# A helical minibinder against yeast CIN4

An exposed phenylalanine sits on a helix of CIN4, a GTP-binding protein from Saccharomyces cerevisiae. In the starting design, a 90-residue minibinder, helices 1 and 2 both rest against its ring. All structures and binding effects described here are computed, and none has been measured.

Target sequence: MGLLSIIRKQKLRDKEIRCLILGLDNSGKSTIVNKLLPKDEQNNDGIMPTVGFQIHSLMIKDVTISLWDIGGQRTLRPFWDNYFDKTQAMIWCIDVSLSMRFDETLQELKELINRDENRIGYECAVIVVLNKIDLVEDKSELHRRCLLVESELKCLFKPDIRIELVKCSGVTGEGIDNLRDRLVESCHFTQ

Starting binder: QSLLTYLIILFHLFQASGPSKKSFFRHSKNLEKLYKDYKDEEDVSDEDKKNSEKFLKVMRKYHKKFEKNSDEDILDEYLDEMQDLINELQ

Here is the predicted structure of the unmutated complex.
Amino acid sequence: MGLLSIIRKQKLRDKEIRCLILGLDNSGKSTIVNKLLPKDEQNNDGIMPTVGFQIHSLMIKDVTISLWDIGGQRTLRPFWDNYFDKTQAMIWCIDVSLSMRFDETLQELKELINRDENRIGYECAVIVVLNKIDLVEDKSELHRRCLLVESELKCLFKPDIRIELVKCSGVTGEGIDNLRDRLVESCHFTQ
Amino acid sequence: QSLLTYLIILFHLFQASGPSKKSFFRHSKNLEKLYKDYKDEEDVSDEDKKNSEKFLKVMRKYHKKFEKNSDEDILDEYLDEMQDLINELQ
Repeated sequence: MGLLSIIRKQKLRDKEIRCLILGLDNSGKSTIVNKLLPKDEQNNDGIMPTVGFQIHSLMIKDVTISLWDIGGQRTLRPFWDNYFDKTQAMIWCIDVSLSMRFDETLQELKELINRDENRIGYECAVIVVLNKIDLVEDKSELHRRCLLVESELKCLFKPDIRIELVKCSGVTGEGIDNLRDRLVESCHFTQ
Repeated sequence: QSLLTYLIILFHLFQASGPSKKSFFRHSKNLEKLYKDYKDEEDVSDEDKKNSEKFLKVMRKYHKKFEKNSDEDILDEYLDEMQDLINELQ
């Protein structure tokens, strides 16, 4: 191993970003995380919700991402804001097949933003995953739900904050490559 | 999930986040809040409550030490003592 190889490996580690993935329990967060893992690490048998937390190391192109999957249970939600001071991107996962939970998920996001004192959207990129699009068979209804959520998100954040919306299915893999691209772009957000 | 389990989760999150004297005080508030909010819930057994109080007792001991002393070795002592307690309770 030569000196240039050592320097190159150090530069790759210097491009590491911390990303949090959050959302309500049963939003499909764990399925999205699974699809982001390298294929040899993916669990193709039933995916269980994260109860506590897990930290995953992802390599996408030349960017190392430390993905923090913190459980969505009500007991843990008050403590989510403790981990944003070193976080460069947040993924907020919303199950669009359960429109009855839209108010709950948006209220939890609003409370998180209020507790964080202006790091979310400024020093921490915001990616919203509209998950489980495969479960909404009527494409007009799916489009209506996505527009509704987008409209509400624009009300939660100040106008100068850029929010990336990604439509995904953790089951089919739709939108996962787009999500990967948004994650890699987030390492340039704070430059 | 038991109350003790959630306290242990918060401790491990504290460890993973790069613990410091400053973040210790936030961590201690988080443990106090979780215990206060859930200690009297119906699904918290007497044993769960007793073990959770042992957990808080260790944290409170080090909270007092950090108020009196700026020595960073106290942080390592806290992490070690809490891990020993977790191993004993599991």

That phenylalanine is target F79. Binder helix 1 also covers target F53, W68, I70 and Y83, while helix 2 reaches target T75 and N82. Every mutation is in the binder, and each step builds on the running best.

## Around target F79 and N82

Step 1 pairs Q1P, at the N-terminus, with N30S in helix 2. Against the target, the pair makes for an essentially unchanged binder in the prediction. Proline gives up target V51 and only grazes Q73, while serine stays on target F79 and hydrogen-bonds to N82. The start remains the running best.

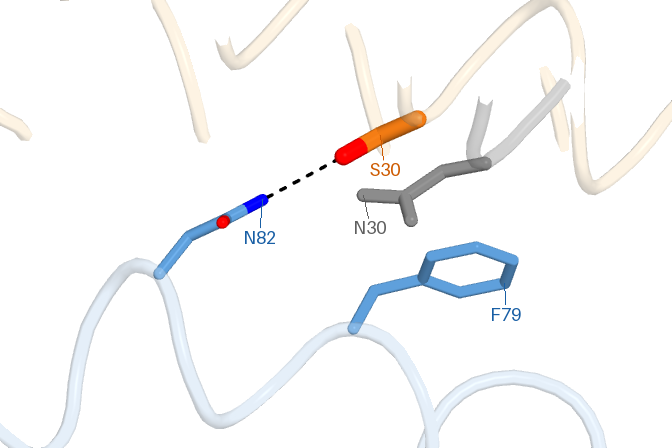
N30S beside target F79 and N82, with the old side chain gray, the new one orange and target residues blue. Dashes in these pictures mark polar contacts in a single prediction; a bond that most other predictions lack is treated as absent in the text.

Step 2 is R26N, in helix 2. Against the running best, it likely ties on predicted binding. Arginine lies against target N82, and the shorter asparagine hydrogen-bonds to it instead, perhaps an even trade. R26 stays.

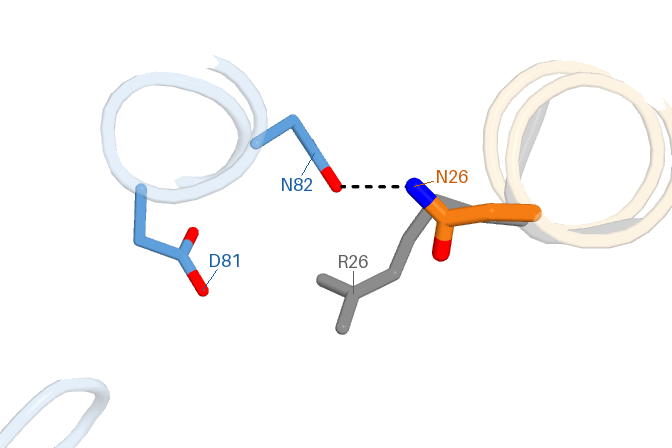
R26N with target D81 and N82.

## Helix 1 over the target strands

Step 3 combines I9Q and A16W. All told, this variant is predicted to bind far more weakly. Position 9 moves from target G52 to L76. Tryptophan keeps alanine's partners, target F53 and W68, and adds L3, I7, Q54 and I55, but binder L13 loses target W68 and binder S17 loses target Y83. The large ring may displace the helix, or the polar glutamine may suit its site poorly. Neither is kept.

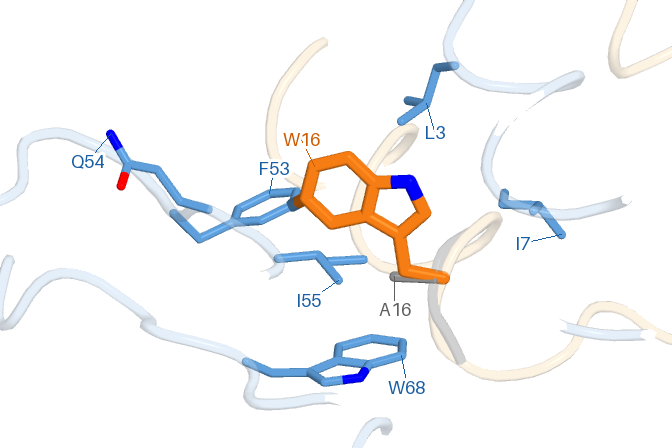
A16W among target L3, I7, F53, Q54, I55 and W68, with the old binder laid onto the new pose.

## Helix 2 along target T75 and F79

Step 4 is Y38H. Against the target, it makes for a better binder in the model. Histidine rests on target T75 as tyrosine does, and binder K33 now reaches target F79. The smaller ring may let helix 2 settle closer. This variant becomes the running best.

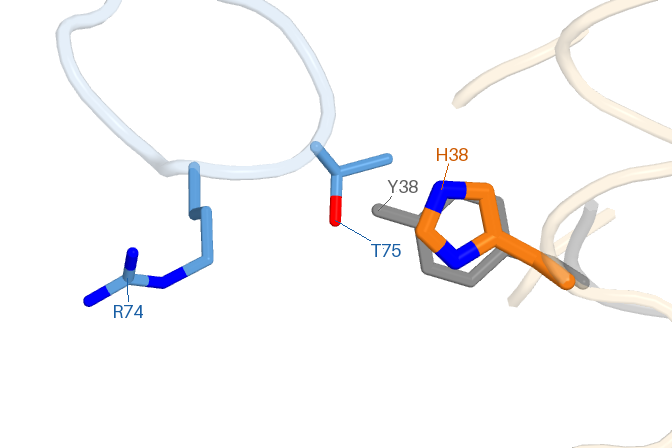
Y38H with target R74 and T75.

Step 5, K33I, is computed to tie with the running best on binding. Either side chain lies against target F79, which suggests that the hydrocarbon stem of lysine serves as well as isoleucine. K33 stays.

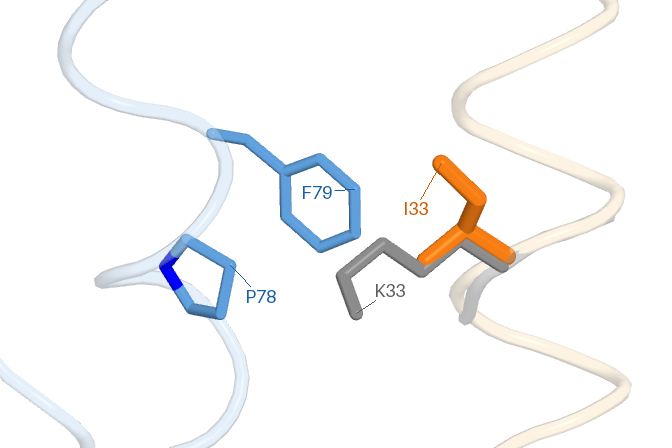
K33I with target P78 and F79.

Step 6 joins N30S to E47K in helix 3. All told, the variant is expected to bind about as before. Serine and asparagine both touch target F79 and hydrogen-bond to N82 here, and position 47 has no lasting target contact with either charge. The running best is unchanged.

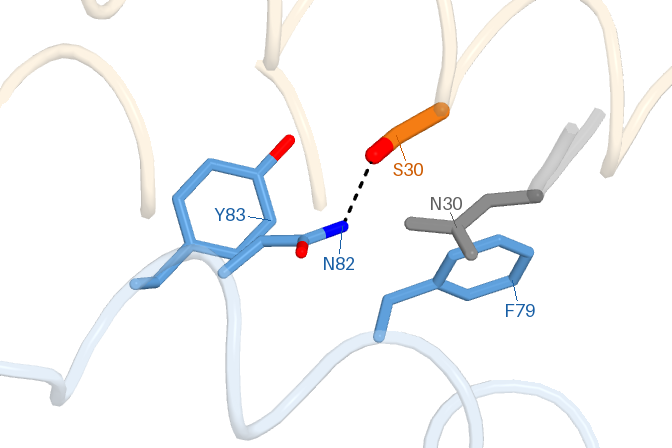
N30S with target F79, N82 and Y83.

## The hydrophobic face of both helices

Step 7 brings L10F in helix 1 and H38L in helix 2. Together they make for a far worse predicted binder. In the running best, L10 meets target F79 and H38 meets target T75, but the variant cannot be placed reliably. Crowding by phenylalanine or loss of the polar histidine could be responsible. Both mutations are dropped.

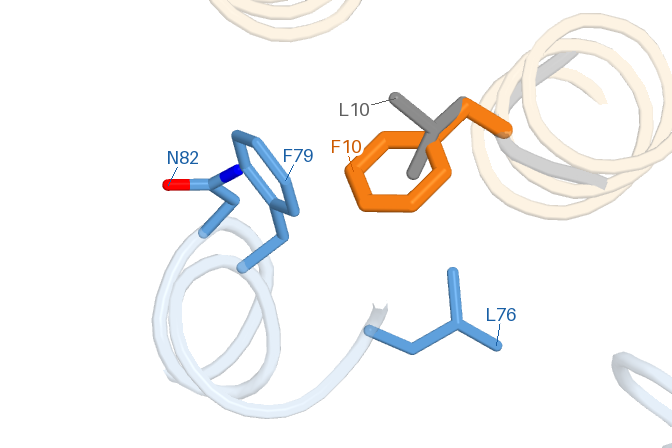
L10F near target L76, F79 and N82, with the old binder laid onto the new pose.

Step 8 is A16F with L34W. Against the running best, the pair likely loses heavily on modelled binding. A16 normally sits on target F53 and W68, and L34 on target F79. Bulky rings may not fit against these aromatics, though without a trustworthy pose this is conjecture. Neither carries forward.

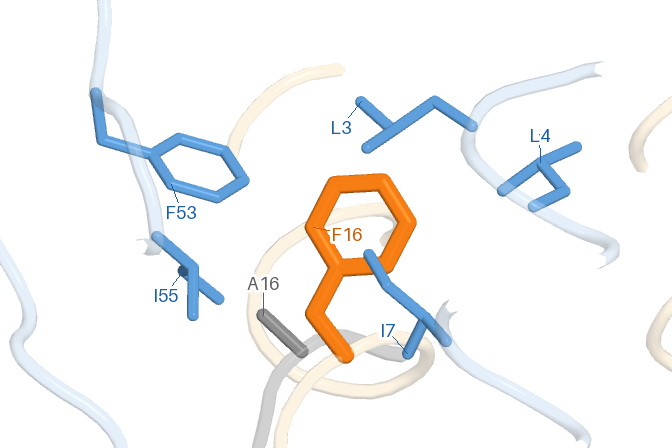
A16F near target L3, L4, I7, F53 and I55, with the old binder laid onto the new pose.

Step 9 combines Y6L, L13M, S17M and R26S. All told, the variant binds far more weakly in the prediction. L6 keeps target T75 and L76, M13 loses target W68, and M17 spreads from target Y83 to W68 and N82. S26 lacks arginine's hydrogen bond to the target N82 backbone. The cost cannot be assigned to any one mutation, and the set is discarded.

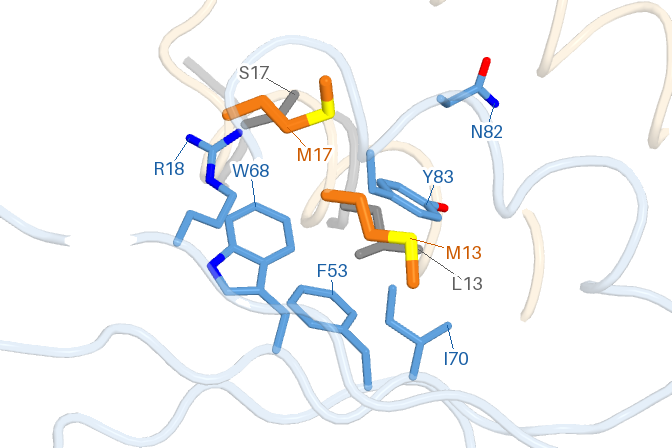
L13M and S17M with target R18, F53, W68, I70, N82 and Y83.

Step 10 pairs Y6L with L34Q. Against the target, they make for a far worse binder, as computed. Y6 ordinarily covers target T75 and L76, and L34 covers target F79, whereas the variant finds no dependable placement. Removing a ring and making a leucine site polar may erode hydrophobic burial. Y6L is never tried alone, so its share is unknown. The running best stands.

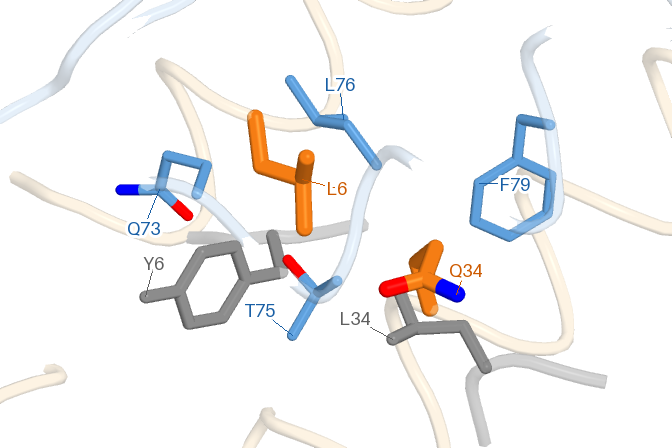
Y6L and L34Q with target Q73, T75, L76 and F79.

## The flanks of helix 1

Step 11 is Q1Y. Against the running best, it is predicted to tie on binding. Tyrosine leaves target V51 and merely brushes G52 and Q73, while binder I8 and H12 take up the V51 contact. As in step 1, this loop position seems permissive. Q1 stays.

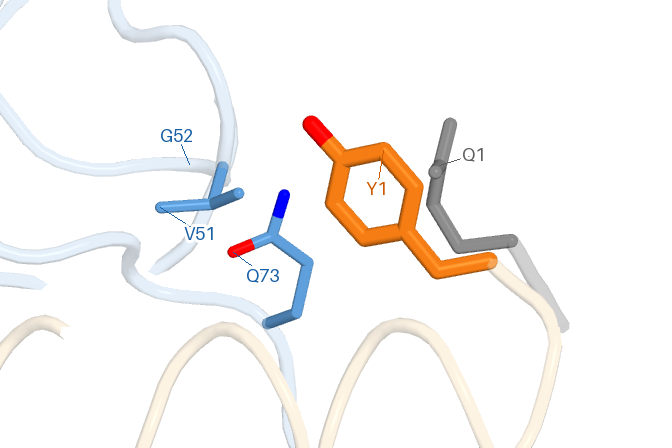
Q1Y with target V51, G52 and Q73.

Step 12 is S17M alone. All told, this variant is expected to bind more weakly. Methionine keeps target Y83 and adds R18 and W68, while binder R26 loses its packing against target N82. The longer side chain may disturb its neighbours more than its new contacts repay. S17 stays.

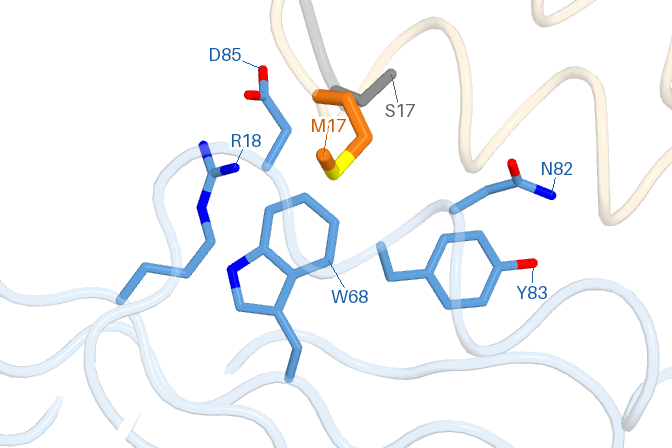
S17M with target R18, W68, N82, Y83 and D85.

## The polar rim and helix 3

Step 13 combines H12R in helix 1, S20T in a loop, N30S and E47K. Against the target, the set makes for a better predicted binder. R12 keeps histidine's contact with target F53, S30 keeps target F79 and N82, and positions 20 and 47 make no persistent contact. Since N30S with E47K ties in step 6, H12R or S20T probably contributes. Arginine can interact favorably with an aromatic ring, but the contacts do not establish a cause. All four carry forward.

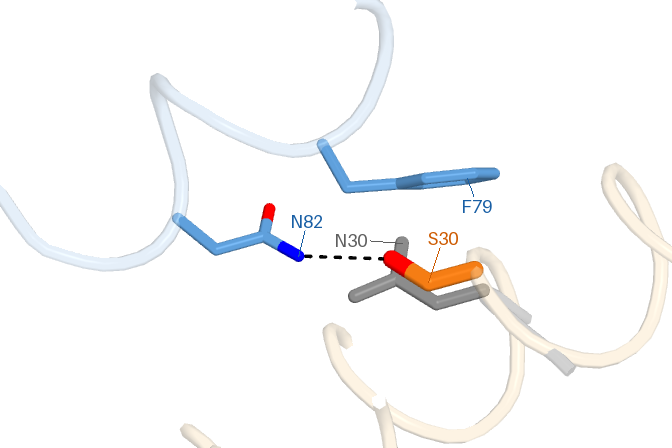
N30S with target F79 and N82.

Step 14 is E53K with F66Y, both in helix 3. Against the running best, the pair likely wins on computed binding, though only slightly. Neither position steadily touches the target before or after, so the contacts leave the gain unexplained. Both are kept.

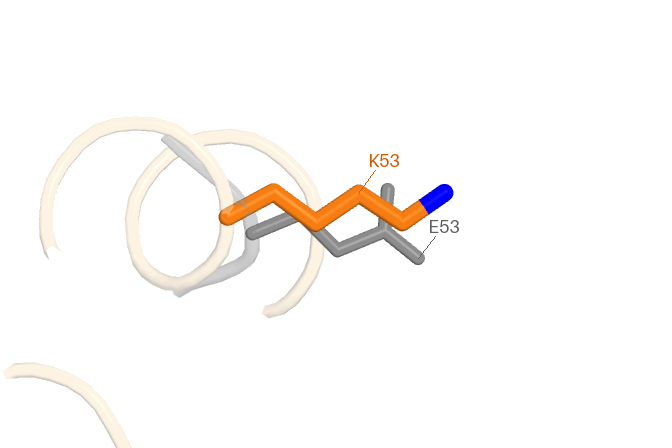
Binder E53K, with no target residue near enough to draw.

## The whole interface

The step 14 variant is the overall best, carrying H12R, S20T, N30S, Y38H, E47K, E53K and F66Y. It is predicted to bind far better than the start, and its interface is modelled with confidence.

Final binder: QSLLTYLIILFRLFQASGPTKKSFFRHSKSLEKLYKDHKDEEDVSDKDKKNSKKFLKVMRKYHKKYEKNSDEDILDEYLDEMQDLINELQ

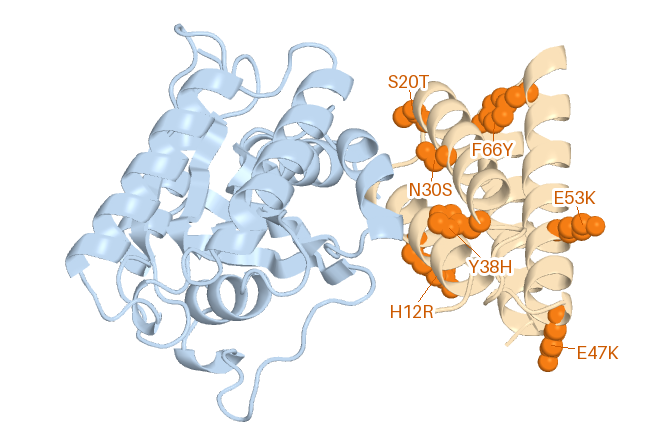
The final complex, with the target pale blue, the binder pale orange and side chains that differ from the start as orange spheres.

The predictions favor moderately sized hydrophobic side chains against the aromatic surface of CIN4. Binder L13 sits among target F53, W68, I70 and Y83, and binder L10 and L34 meet target F79, joined by lysine or isoleucine at position 33. Binder Y6 covers target T75 and L76, and binder I9 lies on target G52.

Around this core, the favored side chains are polar. Histidine at binder position 38 fares better than tyrosine on target T75, and either serine or asparagine at position 30 hydrogen-bonds to target N82. In the best design, binder R12 rests on target F53, while binder R26 hydrogen-bonds to the target N82 backbone and forms a salt bridge with target D85.

The predictions also favor keeping binder positions 16 and 17 small. Methionine at 17 is disfavored alone, whereas aromatics at 10, 16 or 34, glutamine at 9 or 34, and leucine at 6 or 38 are suspect only from combinations. Above all, they argue against adding bulk to the core merely to gain contacts.